# Side-chain replacements in a minibinder for a SOUL heme-binding protein

The target is a SOUL heme-binding protein from Actinomycetes, or possibly one domain of it.

Target sequence: MRSDGNPRVFRSGAWLVVELHDPTGTAIARRRAHNAVLAGGAQLVADLFRGTVGAGPVNRMTVGADPAPEVPPFATTELSPSAPDTGELTGPRDVELAPEAFTVALDAERRRILVTARAVLPAGDPGTALRGPVAEAALLHHAEDGTRRLYNRVAFEPVVKRPEQELSLYWEVAFPFGDPD

The site combines nonpolar residues, including Phe49, Phe102, Leu106, Ile113 and Phe177, with charged ones such as Arg111. A 69-residue minibinder meets it mainly through helices 2 and 3 and the loop between them.

Starting binder: SLSVDEYYDQFMKLANKNFSKEKSEQYKSIFEQAIKLADSEEEEKQAARLLLAILRFLVALKKAKEASS

Computed backbone of the complex, before any changes:
Amino acid sequence: MRSDGNPRVFRSGAWLVVELHDPTGTAIARRRAHNAVLAGGAQLVADLFRGTVGAGPVNRMTVGADPAPEVPPFATTELSPSAPDTGELTGPRDVELAPEAFTVALDAERRRILVTARAVLPAGDPGTALRGPVAEAALLHHAEDGTRRLYNRVAFEPVVKRPEQELSLYWEVAFPFGDPD
Amino acid sequence: SLSVDEYYDQFMKLANKNFSKEKSEQYKSIFEQAIKLADSEEEEKQAARLLLAILRFLVALKKAKEASS
Repeated sequence: MRSDGNPRVFRSGAWLVVELHDPTGTAIARRRAHNAVLAGGAQLVADLFRGTVGAGPVNRMTVGADPAPEVPPFATTELSPSAPDTGELTGPRDVELAPEAFTVALDAERRRILVTARAVLPAGDPGTALRGPVAEAALLHHAEDGTRRLYNRVAFEPVVKRPEQELSLYWEVAFPFGDPD
Repeated sequence: SLSVDEYYDQFMKLANKNFSKEKSEQYKSIFEQAIKLADSEEEEKQAARLLLAILRFLVALKKAKEASS
């Protein structure tokens, strides 16, 4: 029995899909990345509810410009707004995640519970909307006293957002309820 | 070590206390379908445990948002 090679051994996972939309709503760029920091679904659920690294629920998403930072973001409070090879982000980088942003569903075929969240960095005026290269995203807890604790970090090939464009980030986390034998 | 029925009771109590009737019915449907899909009592318990943890997360998020407003 070599169940380690069984596809069911890799049932837990997290995906991030990033889509850039022009003003008409047409998708003009798309990235997909594995959440390499979160390897197990059960551990992800525990971390989300316990706030293992910062207490409190995941209530925000943030973005950054550095696809390959030297230091893991778990010990930091922010992603970098710039990187030598990608450039600089200006404007608001955070999206508040309300309970309504989360959808719970079943993947009956694979016997998994899916939790998805959509975060939007909106289109807006050139002086106020986020612009620049987006190359990383993180889920975090932002406390009332202003402290921030990043839960994870996902990097991807940069997407350059202009103020008039909308950037959507779709987080999907799968939680299997059947064990591989 | 809770039974599936005990998990269900905790899940529905939490849902009914914190969400609208419409949302609670959606969560109830997800719970019941997950239990039907499970292949064993142990899988049923795992699904129930996961759903309760997810619901507790959503409740914590809702309460944190209410406290900040």

All structures and effects described here come from prediction, and no binding has been measured. Each design makes one replacement in the template, the best binder so far, and is compared with it.

## A34E

Against the template, A34E loses heavily on predicted affinity. Ala34, in binder helix 2, rests against the target's Leu106 and Phe177, whereas the glutamate design has no reliable docked structure. A larger, charged side chain probably fits poorly between these nonpolar neighbors.

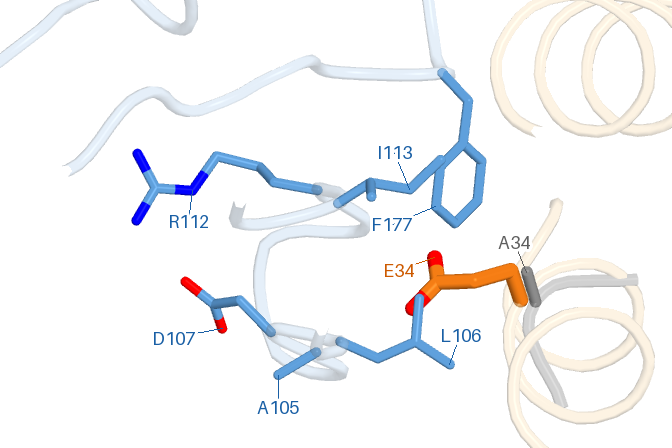
A34E overlaid on the template's pose, with the old side chain gray, the new one orange, and target residues, including Leu106 and Phe177, blue. Only one of the repeated predictions is pictured each time, with dashes for its possible hydrogen bonds; the text counts only contacts that most of the models share.

## L61F

With L61F, the binder is expected to bind much worse. Leu61, in helix 3, fits among target residues Pro57, Asn59, Ala98, Pro99 and Phe102. Phenylalanine leaves the binder's placement uncertain. It is also hydrophobic, so the likely problem is the size and rigidity of its ring.

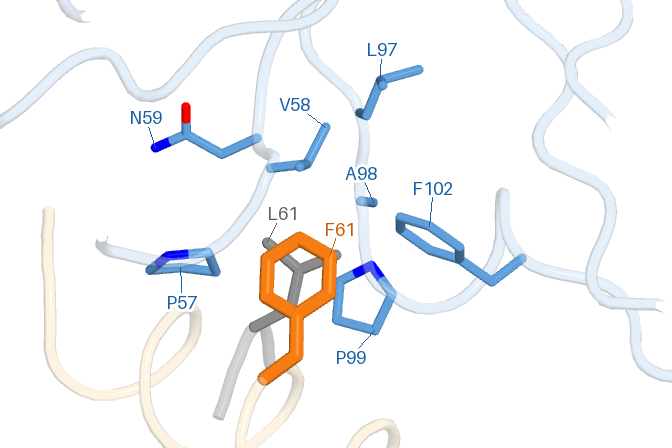
L61F with target residues including Pro57, Asn59, Pro99 and Phe102.

## D39E

In this model, D39E appears to improve binding. Asp39, in the binder's connecting loop, forms a salt bridge with the target's Arg111. Glutamate keeps the bridge and also packs against the arginine, a contact its extra methylene group plausibly brings within reach. This design becomes the template.

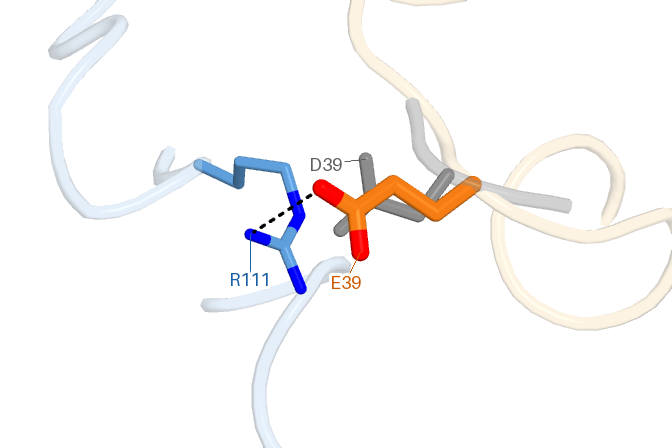
D39E beside target Arg111.

## L51I

The computed effect of L51I is unfavorable. Both leucine and isoleucine at this helix 3 position touch the target's Ile113. Elsewhere, however, binder Leu50 loses Ile113, and binder Ile30 and Ala34 lose Leu106. Isoleucine branches closer to the backbone, which may disturb how the helices sit.

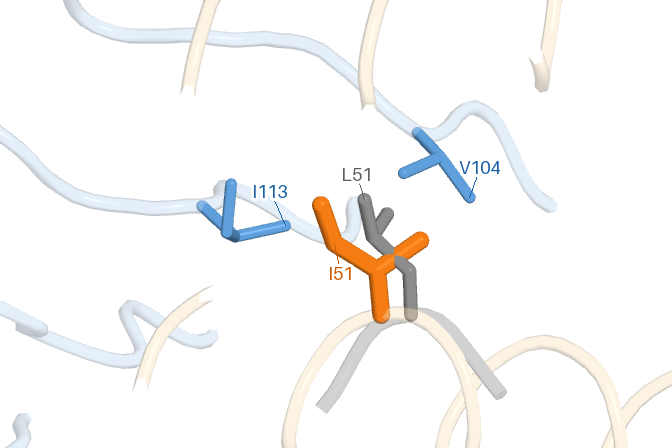
L51I with target Val104 and Ile113.

## F57H

Checked in silico, F57H looks like an upgrade. Phe57, in helix 3, contacts the target's Phe49, Pro57, Val58 and Phe102. Histidine gives up Phe102, keeps the others and hydrogen-bonds to the backbone of Val58. A ring that can both pack and satisfy a backbone polar group seems to suit this spot.

Other contacts shift too, so the hydrogen bond may not be the whole explanation. Binder Arg49 gains a salt bridge to target Asp181, while binder Leu37 and Leu50 reach target Arg111 and Arg50, respectively. Binder Ile30 loses Leu106, and Ala34 and Gln46 lose Phe177. The template now carries D39E/F57H.

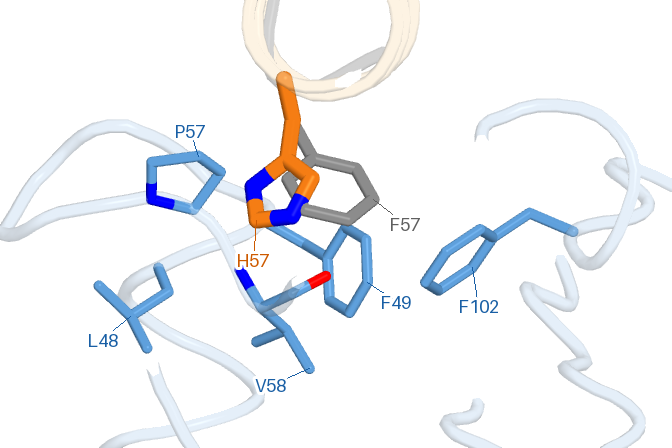
F57H with target Phe49, Pro57, Val58 and Phe102.

## Q46R

Q46R roughly ties with the template on predicted affinity. Gln46, in helix 3, only grazes the target's Gly178 and Asp179. Arginine forms a salt bridge with Asp179, lies against Phe177 and hydrogen-bonds to its backbone.

Meanwhile, the bridge from binder Arg49 to Asp181 disappears, and binder Glu43 loses Phe177 and approaches the like-charged Asp179, though it hydrogen-bonds to that residue's backbone. The gains and losses may cancel, and Gln46 stays.

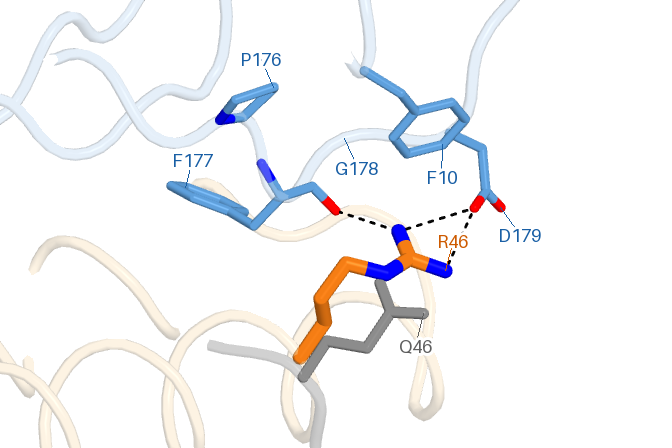
Q46R with target residues including Phe177, Gly178 and Asp179.

## K65Q

The K65Q design is expected to bind about as well as the template. Lys65, late in helix 3, brushes the target's Glu96 and Ala98, and glutamine is similarly distant from Ala98, Pro99 and Glu100. The positive charge seems to contribute little at this edge, and the template is unchanged.

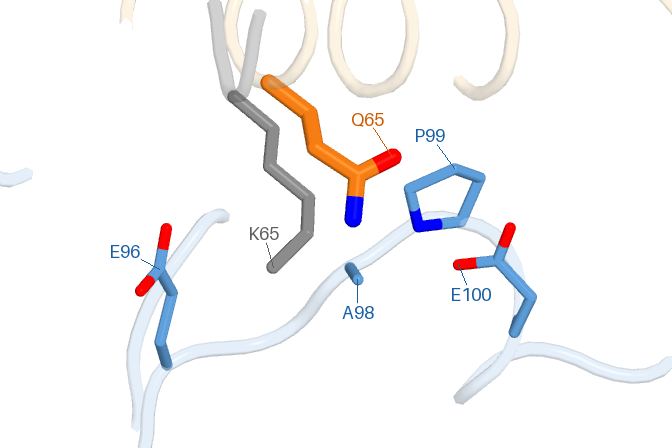
K65Q with target Glu96, Ala98, Pro99 and Glu100.

## K36E

In the model, K36E leaves binding essentially no better or worse. Neither lysine nor glutamate at this helix 2 position makes lasting contact with the target, which probably explains why reversing the charge matters so little. Lys36 is retained.

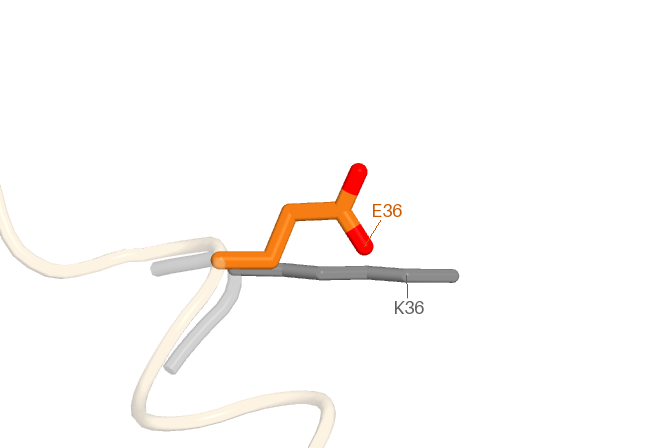
K36E, with no target residue near enough to draw.

## I30Q

The predicted effect of I30Q is strongly unfavorable. Ile30, in helix 2, leans on the target's Val104, and with glutamine no dependable complex emerges. A polar amide is presumably a poor substitute for hydrocarbon against this valine.

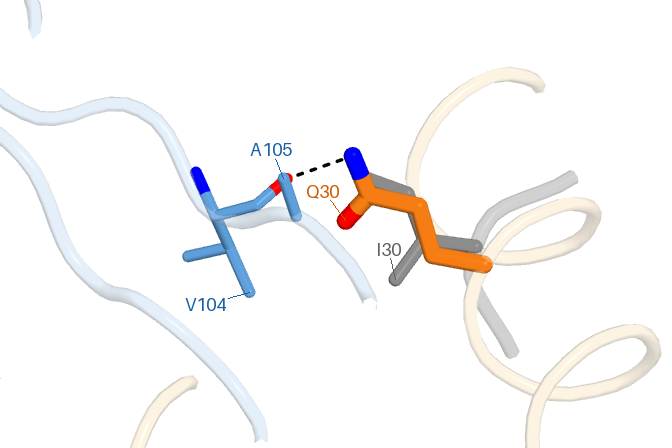
I30Q with target Val104 and Ala105.

## R49Y

By computation, R49Y looks like a downgrade. Arg49, in binder helix 3, pairs with the target's Asp181. Tyrosine trades that salt bridge for a hydrogen bond to target Arg50, and binder Leu37 and Glu43 lose packing against Arg111 and Phe177, respectively. New contacts from binder Gln46 to Phe177 and Ile54 to Phe175 apparently do not compensate.

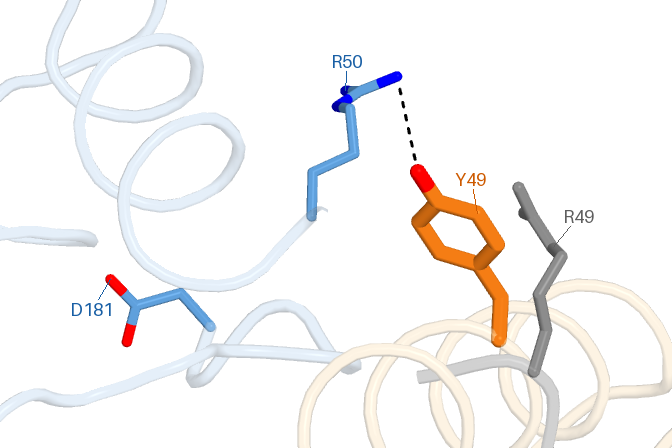
R49Y with target Arg50 and Asp181.

## L61Y

Against the template, L61Y falls far behind on predicted affinity. Like Leu61, tyrosine touches the target's Pro57, Asn59 and Pro99. It adds Leu97 and Ala98, with a hydrogen bond to the Leu97 backbone, but gives up Phe102. Farther away, binder contacts with target Phe177, Asp181 and Arg50 are rearranged or lost.

Together with L61F, this suggests that an aromatic ring is too bulky here, even when it finds a hydrogen-bond partner.

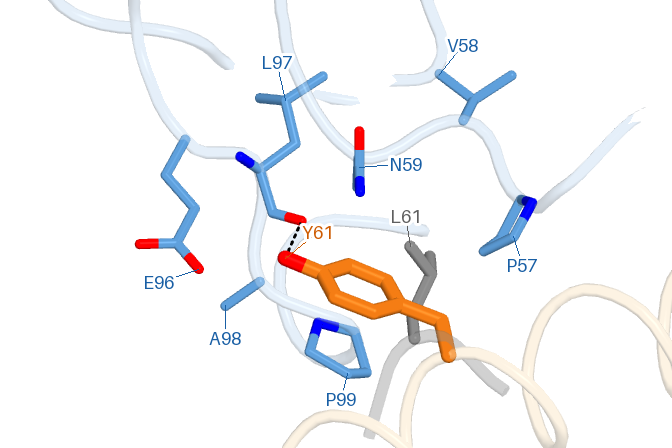
L61Y with target residues including Pro57, Asn59, Leu97 and Pro99.

## A47S

With A47S, binding is expected to be far weaker. Ala47, in helix 3, sits against the ring of the target's Phe177, while the serine design cannot be placed with confidence. Serine adds only a hydroxyl, but burying it without a partner could be costly, and serine also favors helices less than alanine does.

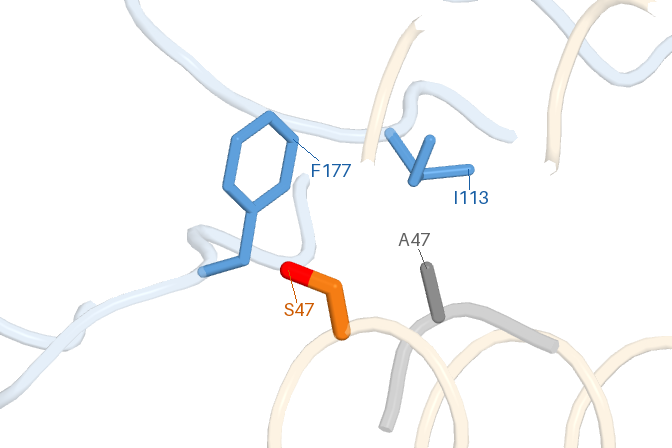
A47S with target Ile113 and Phe177.

## A47D

In this model, A47D appears to leave the binder much worse at binding. Aspartate puts a charge where the alanine methyl meets target Phe177, and again no trustworthy pose results. Both replacements point to a preference for a small, nonpolar helix former.

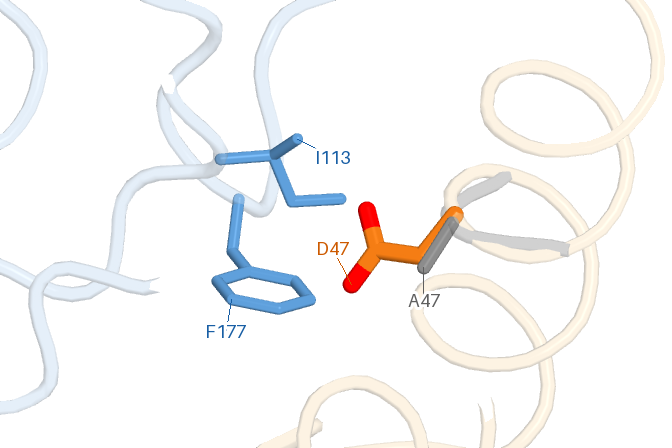
A47D overlaid on the template's pose, with target Ile113 and Phe177.

## E39P

The modelled effect of E39P is highly unfavorable. Proline can supply neither the salt bridge nor the long side chain that Glu39 offers the target's Arg111, and the docking becomes uncertain. It also restricts the loop backbone, so lost charge and altered shape could both contribute.

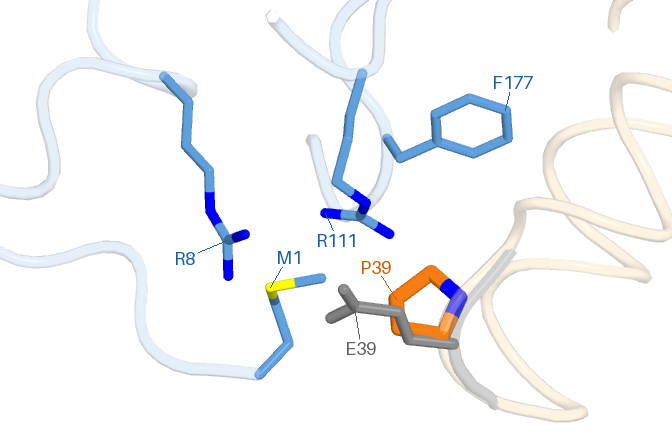
E39P overlaid on the template's pose, with target residues including Arg111 and Phe177.

## A38L

Checked in silico, A38L looks like a major downgrade. Leucine at this loop position touches the target's Phe177, as alanine does. However, neighboring Glu39 loses both its salt bridge and its packing with target Arg111, and binder Leu37 swaps packing on that arginine for a backbone hydrogen bond. The extra bulk probably shifts the loop out of its preferred arrangement.

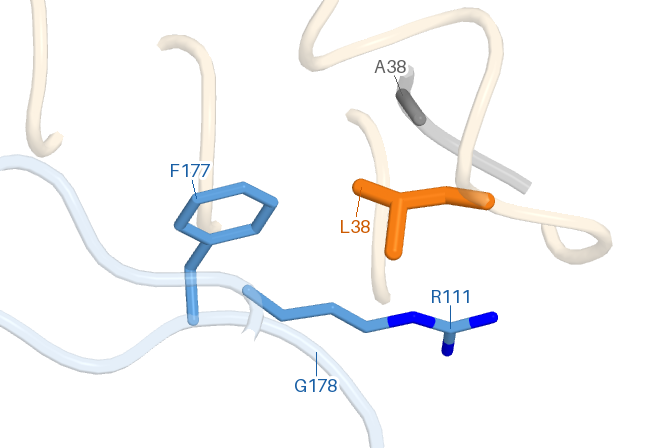
A38L with target Arg111, Phe177 and Gly178.

## I30R

I30R loses to the template by a wide margin on predicted affinity. A long, charged side chain replaces the isoleucine that meets target Val104, and no clear binding mode is found. As with glutamine, the likely cause is polarity at a hydrophobic contact.

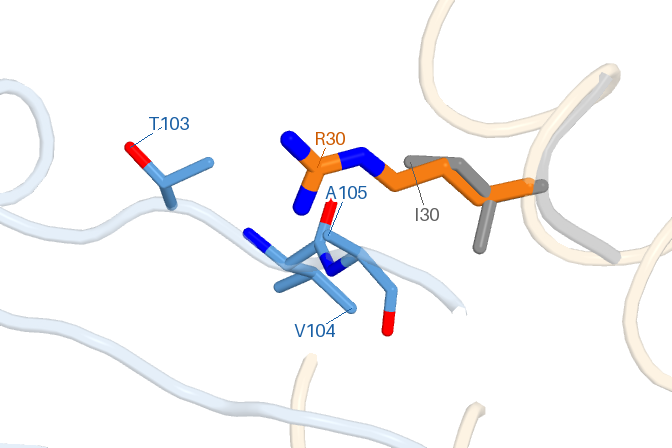
I30R overlaid on the template's pose, with target Thr103, Val104 and Ala105.

## L51S

The L51S design is expected to bind far worse. Serine is too short to reproduce the packing of Leu51 against target Ile113, and the complex is no longer reliably modelled. Taken with L51I, this suggests that both nonpolar bulk and leucine's particular shape matter.

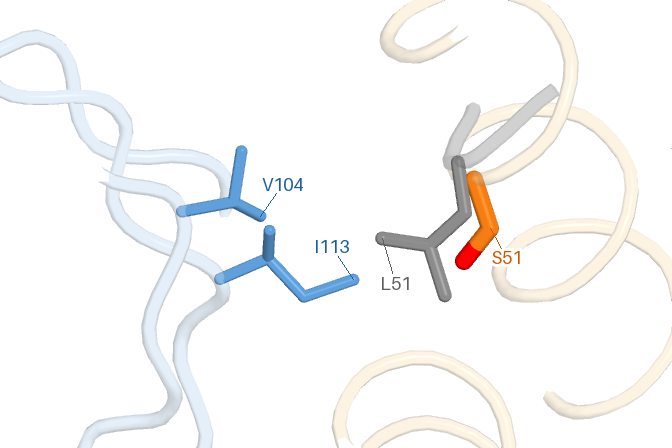
L51S overlaid on the template's pose, with target Val104 and Ile113.

## H57I

In the model, H57I appears to weaken binding greatly. Isoleucine has no ring to lay against the target's Phe49 and Pro57, and its side chain cannot hydrogen-bond to Val58. No convincing pose remains. Phenylalanine also lacks that bond yet docks, so the flat ring probably matters in its own right.

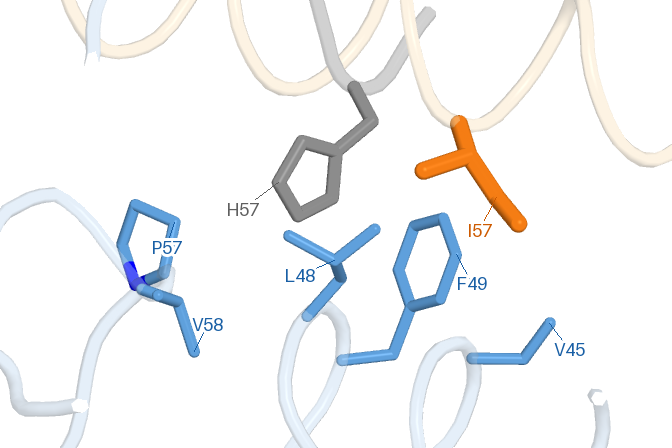
H57I with target residues including Phe49, Pro57 and Val58.

## What the predictions favor at this site

The best design overall is D39E/F57H. It has a confidently modelled interface and is predicted to bind far better than the starting binder.

Final binder: SLSVDEYYDQFMKLANKNFSKEKSEQYKSIFEQAIKLAESEEEEKQAARLLLAILRHLVALKKAKEASS

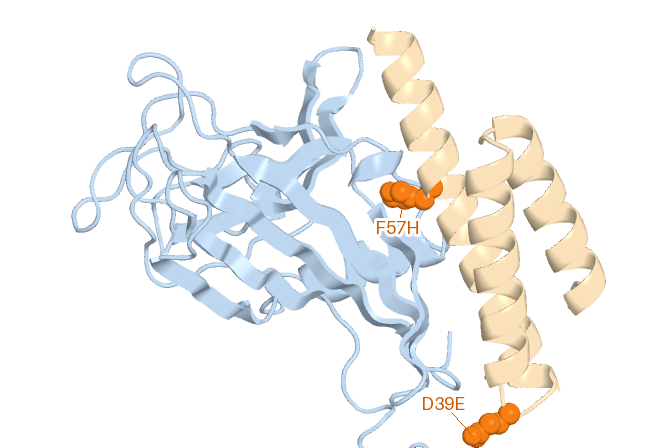
The final complex, with the target pale blue, the binder pale orange and the D39E/F57H side chains as orange spheres.

The predictions favor a closely fitted nonpolar interface. On the binder, that means Ile30 against target Val104, Leu51 against Ile113, and Leu61 among Pro57, Pro99 and Phe102. Small alanines suit position 34, beside target Leu106, and positions 38 and 47, beside Phe177. Binder Leu50, Ile54 and Leu58 add packing, though alternatives are untested.

Polar groups are favored where they have a well-placed partner: binder Glu39 with target Arg111, binder Arg49 with Asp181, and the binder's His57 ring with the Val58 backbone. Positions 36, 46 and 65 tolerate the replacements tried, without a predicted gain.

The changes to avoid are polar or charged side chains at binder positions 30, 34, 47 and 51, extra bulk at 38, proline at 39, tyrosine at 49, isoleucine at 51 or 57, and aromatic rings at 61. A new contact is worth judging alongside whatever the rest of the interface gives up for it.